# Side-chain substitutions in a minibinder for a bacterial dTTP/UTP pyrophosphatase

The target is a bacterial dTTP/UTP pyrophosphatase: MQTLILASTSPRRKDILKQFGIKFKVIAPDSDEEAVKKSLKTNNPYEIANIIAYEKAKSVLPKVKKGIILGSDTIVVLKGEILGKPKNKKDAISILSKLSSNTHSVITSIALIDAQTGKSIVTYDESRIYFKKMSPAAVKKYIDENHVLDKAGAYAIQENSDPFVRKTTGSYYNIVGLPIEKLITTLKLWDRI

The starting minibinder is: MKYKELKKVAEELAKVYGADVKIYDPNGEEIFNDEFDSDEVYFDLYDKKTKQRVNQFRIRKEQ

Predicted complex (target, then binder):
């Protein structure tokens, strides 16, 4: 397999790749994610995540002569609405209160681009998360004890989530930030096309 | 891209995901032979029981 270049600074994505023994280099993406979001012609969450993942990988392309560039984007979707990163702690309270007693999806898109040929594959994985009821006190405690402002949906499944996550379906690693099972399958597919 | 190669990819995806797979061009037209003009294609995966689309792969060959 060619060298994998991770177009992400996410510690979670780096840790997942390391855990599965996938060697990689990091080059930070140079995409203006907010500008990309403003230019979108679609409200479809899957298409949005796919586009953002692809633009991250594409932004690294000029800096790479050889290898496969991996871009990724993770979104939280409740009843068709994308719940982004909270703007502040008050917004984080609002987001977690919406997720309380509900089932939402975590969609993580991956985009692979061959730096030499421009060949690309974009796909996604989807997991469902079933939340328990969260009291206002539980919400406040979680926000006070964790860094939530850099996380879509104002939480991370691997950080003290036992009090409010009833169960999940689909890939756990997808929820964390990189659908490693999907990535491995896609890399195998890559070699056949 | 040759349809024969796309069909092999679709069969692999169907096997891996236990899904039915259809191939589309960017305009939403189903591809079933070499009579298409696109450098990118979409593999839509459908749940065999519900018949709903449950996943998608976009593949673009080199330009």
């Amino acid at each position: 397999m060619q060298t994998l270049i991770l177009a992400s600074t996410s510690p979670r994505r780096k840790d997942i790749l390391k855990q599965f023994g996938i060697k990689f280099k990091v080059i930070a993406p140079d995409s203006d994610e907010e500008a990309v979001k403003k230019s979108l012609k679609t409200n479809n969450p899957y298409e949005i995540a796919n586009i953002i993942a692809y633009e991250k990988a594409k932004s690294v392309l000029p800096k790479v002569k050889k290898g496969i560039i991996l871009g990724s984007d993770t979104i939280v979707v409740l009843k068709g609405e994308i719940l982004g990163k909270p703007k502040n702690k008050k917004d984080a309270i609002s987001i977690l209160s919406k997720l309380s007693s509900n089932t939402h999806s975590v969609i993580t898109s991956i985009a692979l681009i061959d730096a030499q040929t421009g060949k690309s594959i974009v796909t996604y994985d989807e997991s469902r998360i079933y939340f328990k009821k969260m009291s206002p006190a539980a919400v406040k405690k979680y926000i006070d004890e964790n860094h939530v402002l850099d996380k879509a949906g104002a939480y991370a499944i691997q950080e003290n989530s036992d009090p409010f996550v009833r169960k999940t379906t689909g890939s756990y690693y997808n929820i964390v930030g990189l659908p490693i099972e999907k990535l491995i399958t896609t890399l195998k597919l890559w070699d056949r096309i | 891209m040759k349809y024969k190669e796309l069909k092999k990819v679709a069969e692999e995806l169907a096997k891996v995901y236990g899904a039915d797979v259809k191939i589309y061009d960017p305009n939403g037209e189903e591809i079933f032979n070499d009579e298409f003009d696109s450098d990118e294609v979409y593999f839509d995966l459908y749940d065999k029981k519900t018949k709903q689309r449950v996943n998608q792969f976009r593949i673009r060959k080199e330009q």

All structures and binding effects here are computed, not measured, and the predictions may be mistaken.

1. What happens with valine in place of the binder's Phe57? Predicted affinity is essentially unchanged, so the starting design remains the baseline. Phe57, on the binder's third strand, lies against the target's Thr123, Lys182 and Leu189, while the smaller valine reaches only Thr123. Target Lys182 also trades its hydrogen bond with binder Asn55 for one with binder Tyr17. The aromatic ring seems dispensable when a nonpolar side chain replaces it.

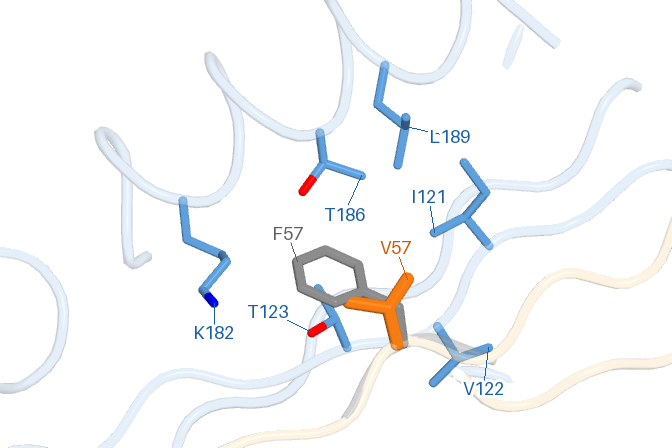
Valine (orange) in place of the binder's Phe57 (gray), with target residues including Thr123, Lys182 and Leu189 in blue. Each close-up shows one of several predicted models, with close polar atoms joined by dashes; the text counts only contacts that most of the models share.

2. How does asparagine fare in place of Gln56, on the same binder strand? The candidate ranks worse and is set aside. Both residues hydrogen-bond to the target's Thr123 through the binder backbone, and asparagine offers the same amide on a shorter arm, so the contacts do not explain the drop. Asparagine is generally less suited to strands than glutamine, which may play a part.

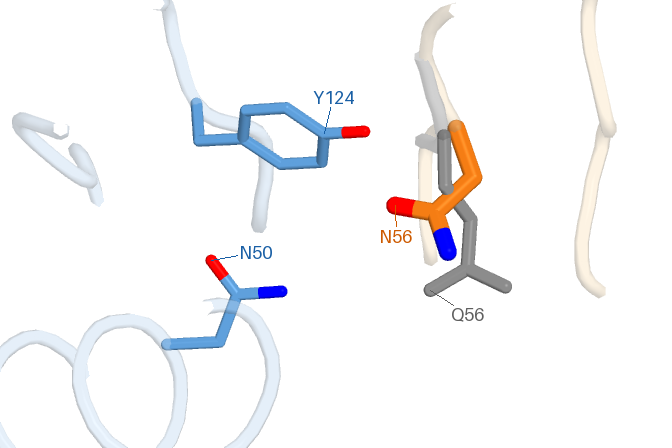
Asparagine in place of binder Gln56, near target Asn50 and Tyr124.

3. Does isoleucine in place of the binder's Val54 make a difference? The ranking hardly moves, and valine stays. This third-strand position only grazes the target's Tyr124 with either residue. Both are branched, nonpolar and comfortable in a strand, and the extra carbon finds nothing new to touch.

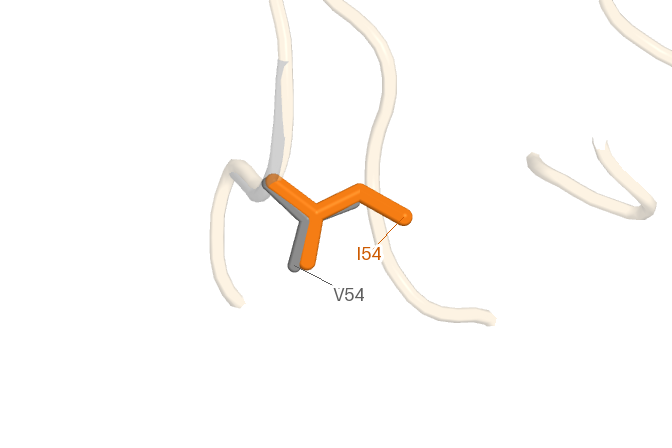
Isoleucine in place of binder Val54, with no target residue close enough to be drawn.

4. What about methionine in place of the binder's Ile59? Predicted affinity holds steady, and the baseline is unchanged. Isoleucine reaches from the third strand to the target's Ile121 and Ile193, and methionine keeps both contacts. Elsewhere, binder Glu12 comes to rest against target Leu189. This hydrophobic patch appears to accept a flexible nonpolar chain as readily as a branched one.

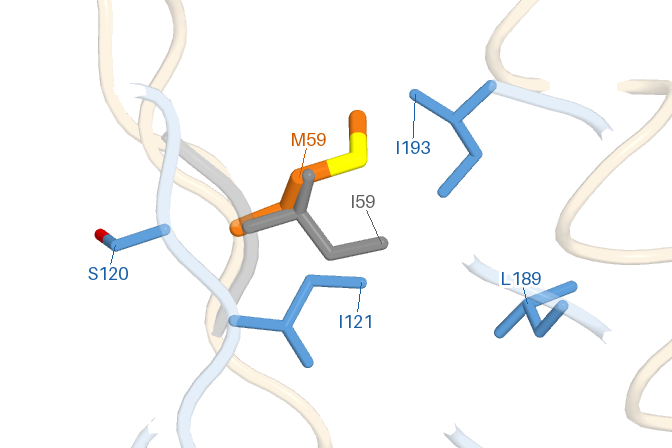
Methionine in place of binder Ile59, beside target Ile121, Leu189 and Ile193.

5. What is the effect of lysine in place of the binder's Arg58? It is roughly neutral in the prediction, so arginine is retained. Arg58 lies against the target's Tyr54 and Val122, hydrogen-bonds to its Ser120, and forms a backbone-to-backbone hydrogen bond with Val122. Lysine keeps only the backbone bond, and binder Arg60 also loses its hydrogen bond to target Tyr54. That so much can go at so little cost suggests that the backbone pairing matters more here than the side chain.

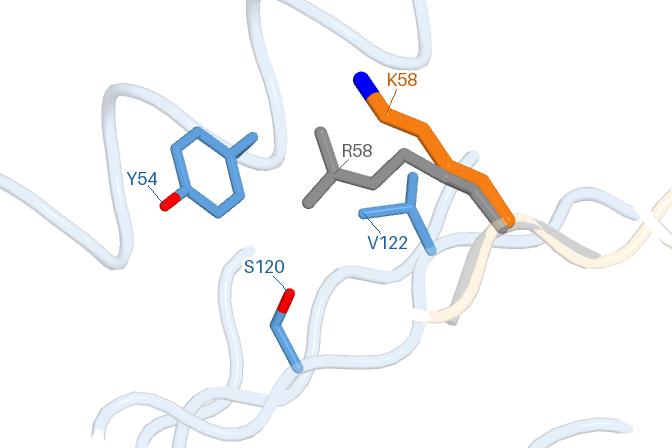
Lysine in place of binder Arg58, with target Tyr54, Ser120 and Val122.

6. How does the design respond to arginine in place of its Ile59? The modelled interface deteriorates severely, and the substitution is discarded. Where isoleucine nestled against the target's Ile121 and Ile193, the arginine variant cannot be placed on the target with any confidence. Since methionine was tolerated, the likely problem is a bulky, charged group in a hydrophobic spot, where it would give up water without finding a partner.

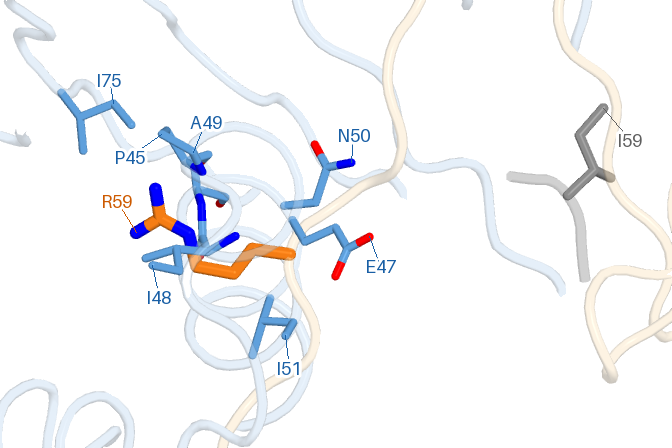
Arginine in place of binder Ile59, with the variant laid onto the earlier design's pose and target residues including Ile48, Ile51 and Ile75 drawn.

7. What does arginine do in place of Lys61, in the loop after the binder's third strand? Predicted affinity increases, and this candidate becomes the baseline. Lysine only brushed the target's Lys119, whereas arginine hydrogen-bonds to the backbone of target Ile193. Its longer reach and broad, hydrogen-donating tip plausibly make that possible. Binder Glu12 also gains contact with target Leu189, while binder Tyr17 leaves target Thr185 and binder Asn55 loses its packing and hydrogen bond with target Tyr124.

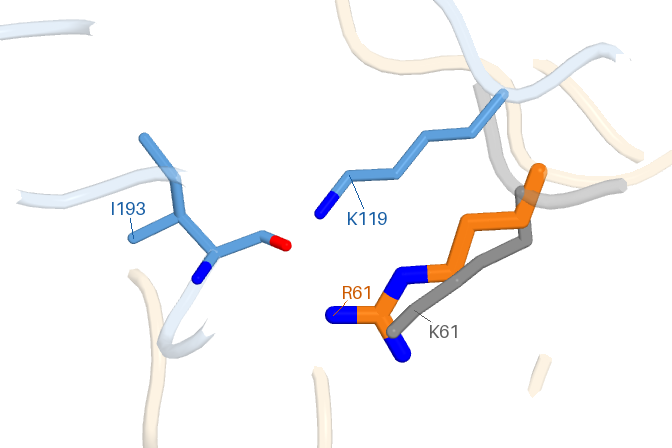
Arginine in place of binder Lys61, with target Lys119 and Ile193.

8. Next, what comes of glutamate in place of the binder's Phe57? The predicted effect is negative, so phenylalanine stays. In the baseline the ring touches the target's Thr123 and Lys182. Glutamate keeps only Thr123 and forms no salt bridge with the lysine. Binder Asn55 loses its hydrogen bond to Lys182, although the contacts with target Tyr124 and Thr185 return. Valine also reached only Thr123 and carried no penalty, which points to the charge, more than the missing ring, as the likely cost.

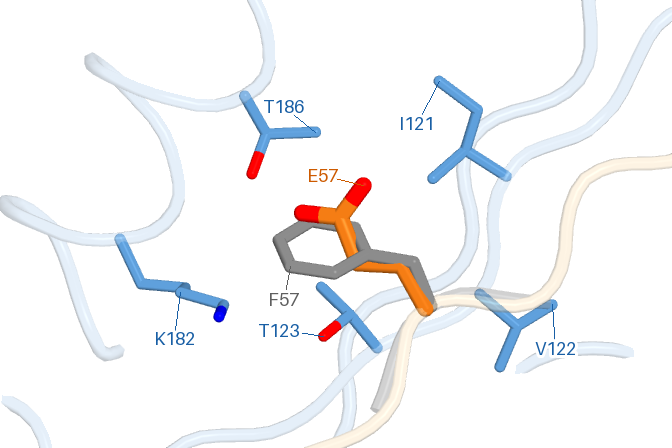
Glutamate in place of binder Phe57, near target Ile121, Thr123 and Lys182.

9. How does leucine do in place of Val16, on the binder's first helix? Predicted affinity is lower, and valine is kept. Valine sits against the target's Leu189, but leucine loses that contact and merely skims target Thr185. Binder Glu12 also comes off Leu189, while binder Phe57 moves onto it. Both side chains are hydrophobic, so shape is the probable issue, with compact valine fitting better between the two helices.

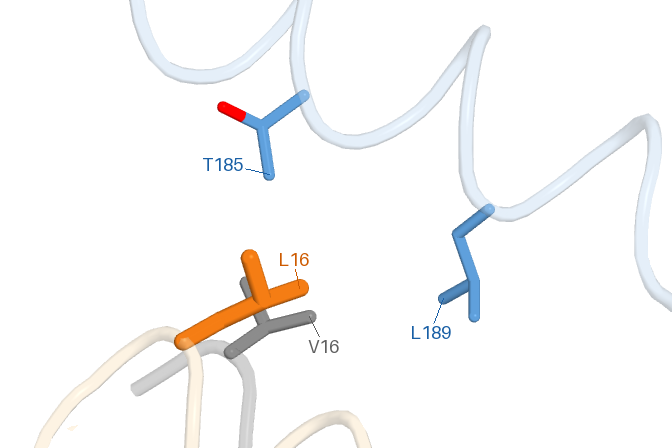
Leucine in place of binder Val16, beside target Thr185 and Leu189.

10. And aspartate in place of the binder's Tyr17, on that same helix? This candidate ranks worse and is not carried forward. Tyrosine rests against the target's Lys182, and aspartate replaces that packing with a salt bridge. Binder Asn55 shifts from Lys182 to target Tyr124, and binder Phe57 gains target Leu189. Along the helix, binder Val9 loses target Ile193 and binder Glu12 loses Leu189. The new charge pair apparently cannot make up for the lost ring and the looser helix packing.

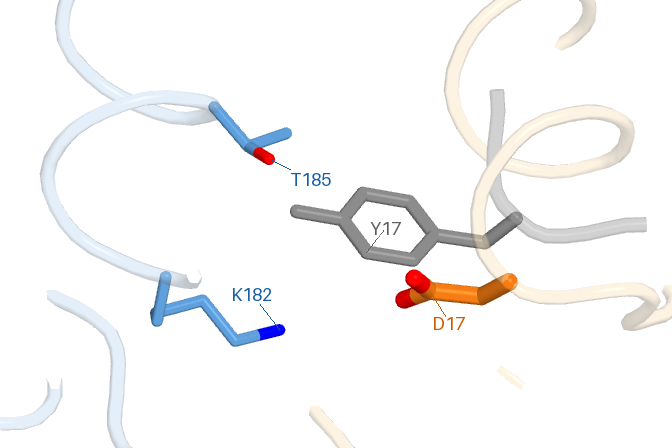
Aspartate in place of binder Tyr17, with target Lys182 and Thr185.

11. What follows from proline in place of the binder's Arg58? Predicted affinity decreases sharply, and the baseline stands. Arginine engaged the target's Tyr54, Ser120 and Val122, but with proline no reliable binding arrangement emerges. Proline has no backbone NH to donate and tends to disrupt strands, so it probably breaks the pairing with Val122. That would fit the lysine result, where the backbone bond survived and the ranking held.

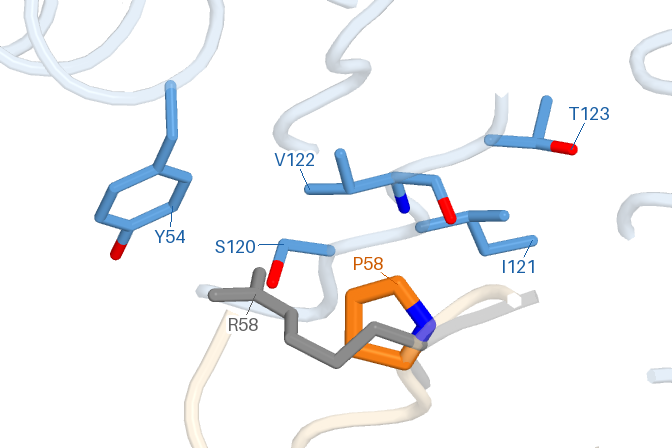
Proline in place of binder Arg58, with the variant laid onto the earlier design's pose beside target Tyr54 and Ser120 to Thr123.

12. Does isoleucine in place of the binder's Val9 change anything? The modelled interface is about as good as before, so valine remains. From the first helix, either residue touches the target's Ile193. The hydrophobic contact is already made, and slightly more bulk seems to add nothing.

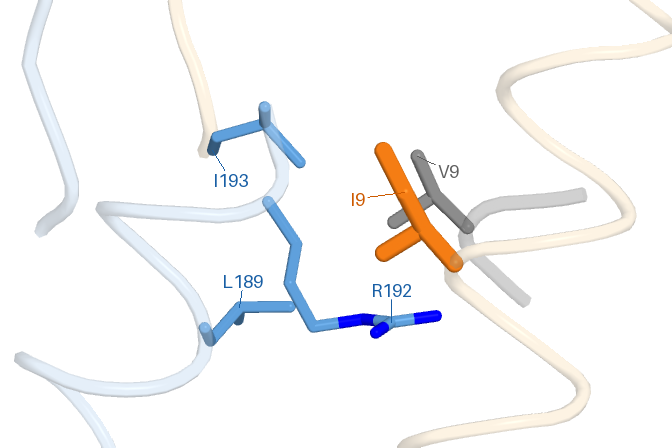
Isoleucine in place of binder Val9, near target Leu189, Arg192 and Ile193.

13. What about proline in place of Glu62, in the binder's terminal loop? The modelled interface improves, making this the new baseline, with Arg61 carried along. Glutamate had no consistent partner in the previous baseline, whereas proline settles against the target's Gly118. Binder Glu12 and Leu13 both gain contact with target Ile193, though binder Arg60 loses its hydrogen bond to target Tyr54. Here, beyond the paired strand, proline's rigid ring may steady the tail, and a glycine leaves it room to approach closely.

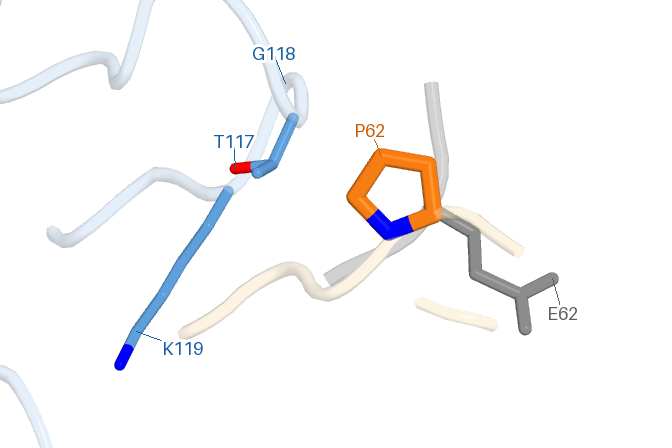
Proline in place of binder Glu62, next to target Thr117, Gly118 and Lys119.

14. How does histidine fare in place of Asn55, on the binder's third strand? It ranks about level with the baseline and is not adopted. Asparagine hydrogen-bonds to the target's Thr123 and Lys182, and histidine keeps only the Lys182 bond. Meanwhile, binder Arg53 gains a hydrogen bond to target Tyr124, and binder Arg60 regains its bond to target Tyr54. The polar contacts rearrange with no evident net benefit.

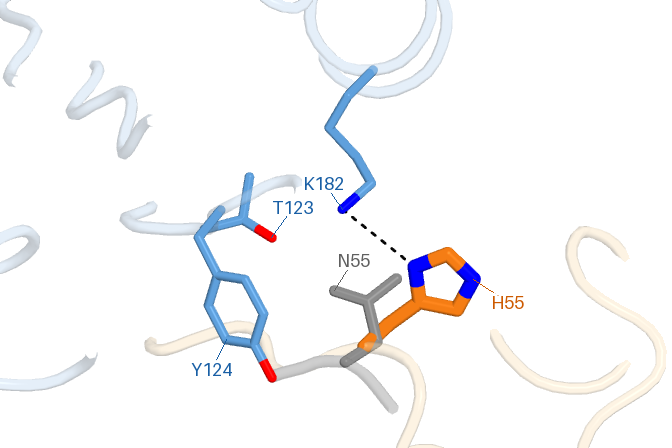
Histidine in place of binder Asn55, with target Thr123, Tyr124 and Lys182.

15. What happens with isoleucine in place of Glu5, early in the binder's first helix? Predicted affinity decreases, so glutamate stays. Glu5 has no lasting contact with the target, and isoleucine only just reaches target Arg192. Binder Val9 slides from target Ile193 to Leu189, and binder Glu12 loses its packing against both, while binder Tyr17 and Asn55 pick up target Thr185 and Tyr124, respectively. A hydrophobic residue at this rim position seems to gain little and may unsettle the helix's fit.

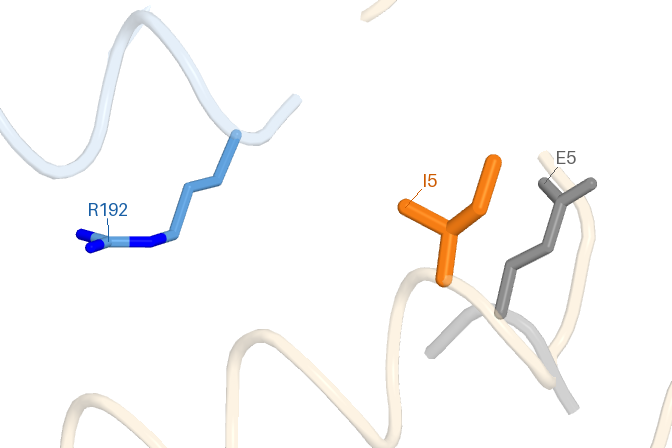
Isoleucine in place of binder Glu5, near target Arg192.

16. What is the result of isoleucine in place of the binder's Glu12? There is no appreciable change in predicted affinity, and the baseline keeps glutamate. Glu12 extends from the first helix across the target's Leu189, Arg192 and Ile193, forming a salt bridge with the arginine. Isoleucine still touches Arg192 and Ile193 but gives up the bridge and Leu189, and binder Leu13 loses Ile193. The salt bridge looks optional, perhaps because nonpolar packing can stand in for it.

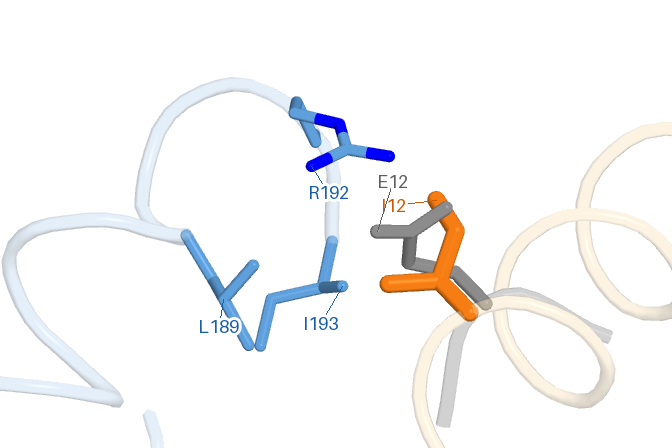
Isoleucine in place of binder Glu12, with target Leu189, Arg192 and Ile193.

17. How does glycine do in place of the binder's Asn55? The predicted effect is negligible, and asparagine is retained. Its hydrogen bonds to the target's Thr123 and Lys182 disappear, leaving only a faint touch on target Tyr124, and binder Glu12 packs less against target Arg192. Together with the histidine result, this suggests that these bonds contribute little, perhaps because water can satisfy the same groups.

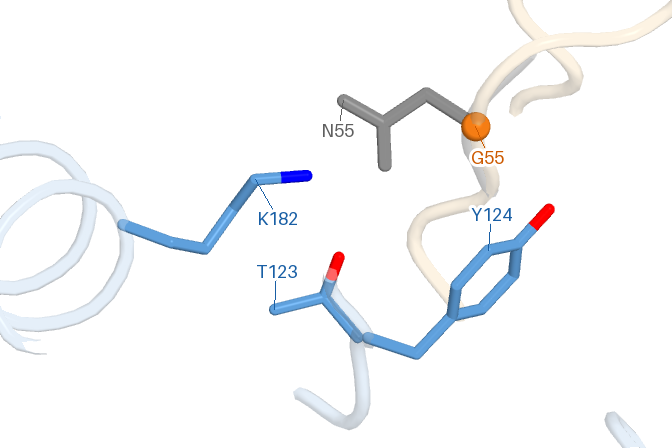
Glycine in place of binder Asn55, near target Thr123, Tyr124 and Lys182.

18. What does isoleucine in place of the binder's Val9 do now that Pro62 is present? Once more the ranking is much the same, and valine stays. Both residues contact the target's Ile193, so this helix position appears equally content with either branched side chain.

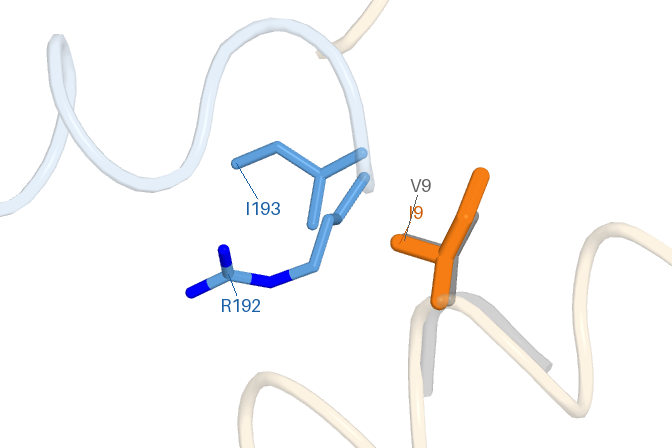
Isoleucine in place of binder Val9, beside target Arg192 and Ile193.

The best design overall carries arginine in place of Lys61 and proline in place of Glu62. It ranks far better than the start, and its interface is predicted with confidence.

Its sequence is: MKYKELKKVAEELAKVYGADVKIYDPNGEEIFNDEFDSDEVYFDLYDKKTKQRVNQFRIRRPQ

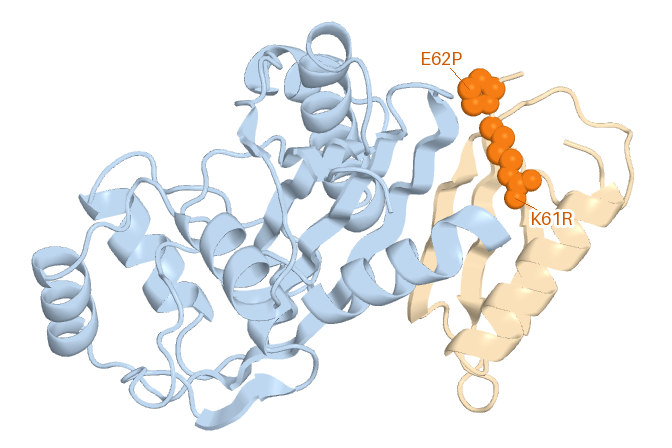
The whole final complex, with the target in pale blue, the binder in pale orange and the side chains that differ from the start as orange spheres.

Against this target, the predictions favor a binder strand paired with the target's strand from Ser120 to Thr123, held by backbone hydrogen bonds from binder positions 56, 58 and 60. Glutamine is preferred to asparagine at 56, and position 58 accepts arginine or lysine but not proline. Position 59 needs a nonpolar side chain, such as isoleucine or methionine, against target Ile121 and Ile193, and position 57 does well with phenylalanine or valine. Arginine at 59 and glutamate at 57 are best avoided, while position 55 is forgiving.

On the binder's helix, the models favor valine or isoleucine at 9 against target Ile193, compact valine at 16 against target Leu189, and tyrosine over aspartate at 17 against target Lys182. Position 12 takes glutamate or isoleucine beside target Arg192, and position 5 is better left as glutamate than made isoleucine. The predicted gains come from the binder's tail, where arginine at 61 reaches the backbone of target Ile193 and proline at 62 rests against target Gly118.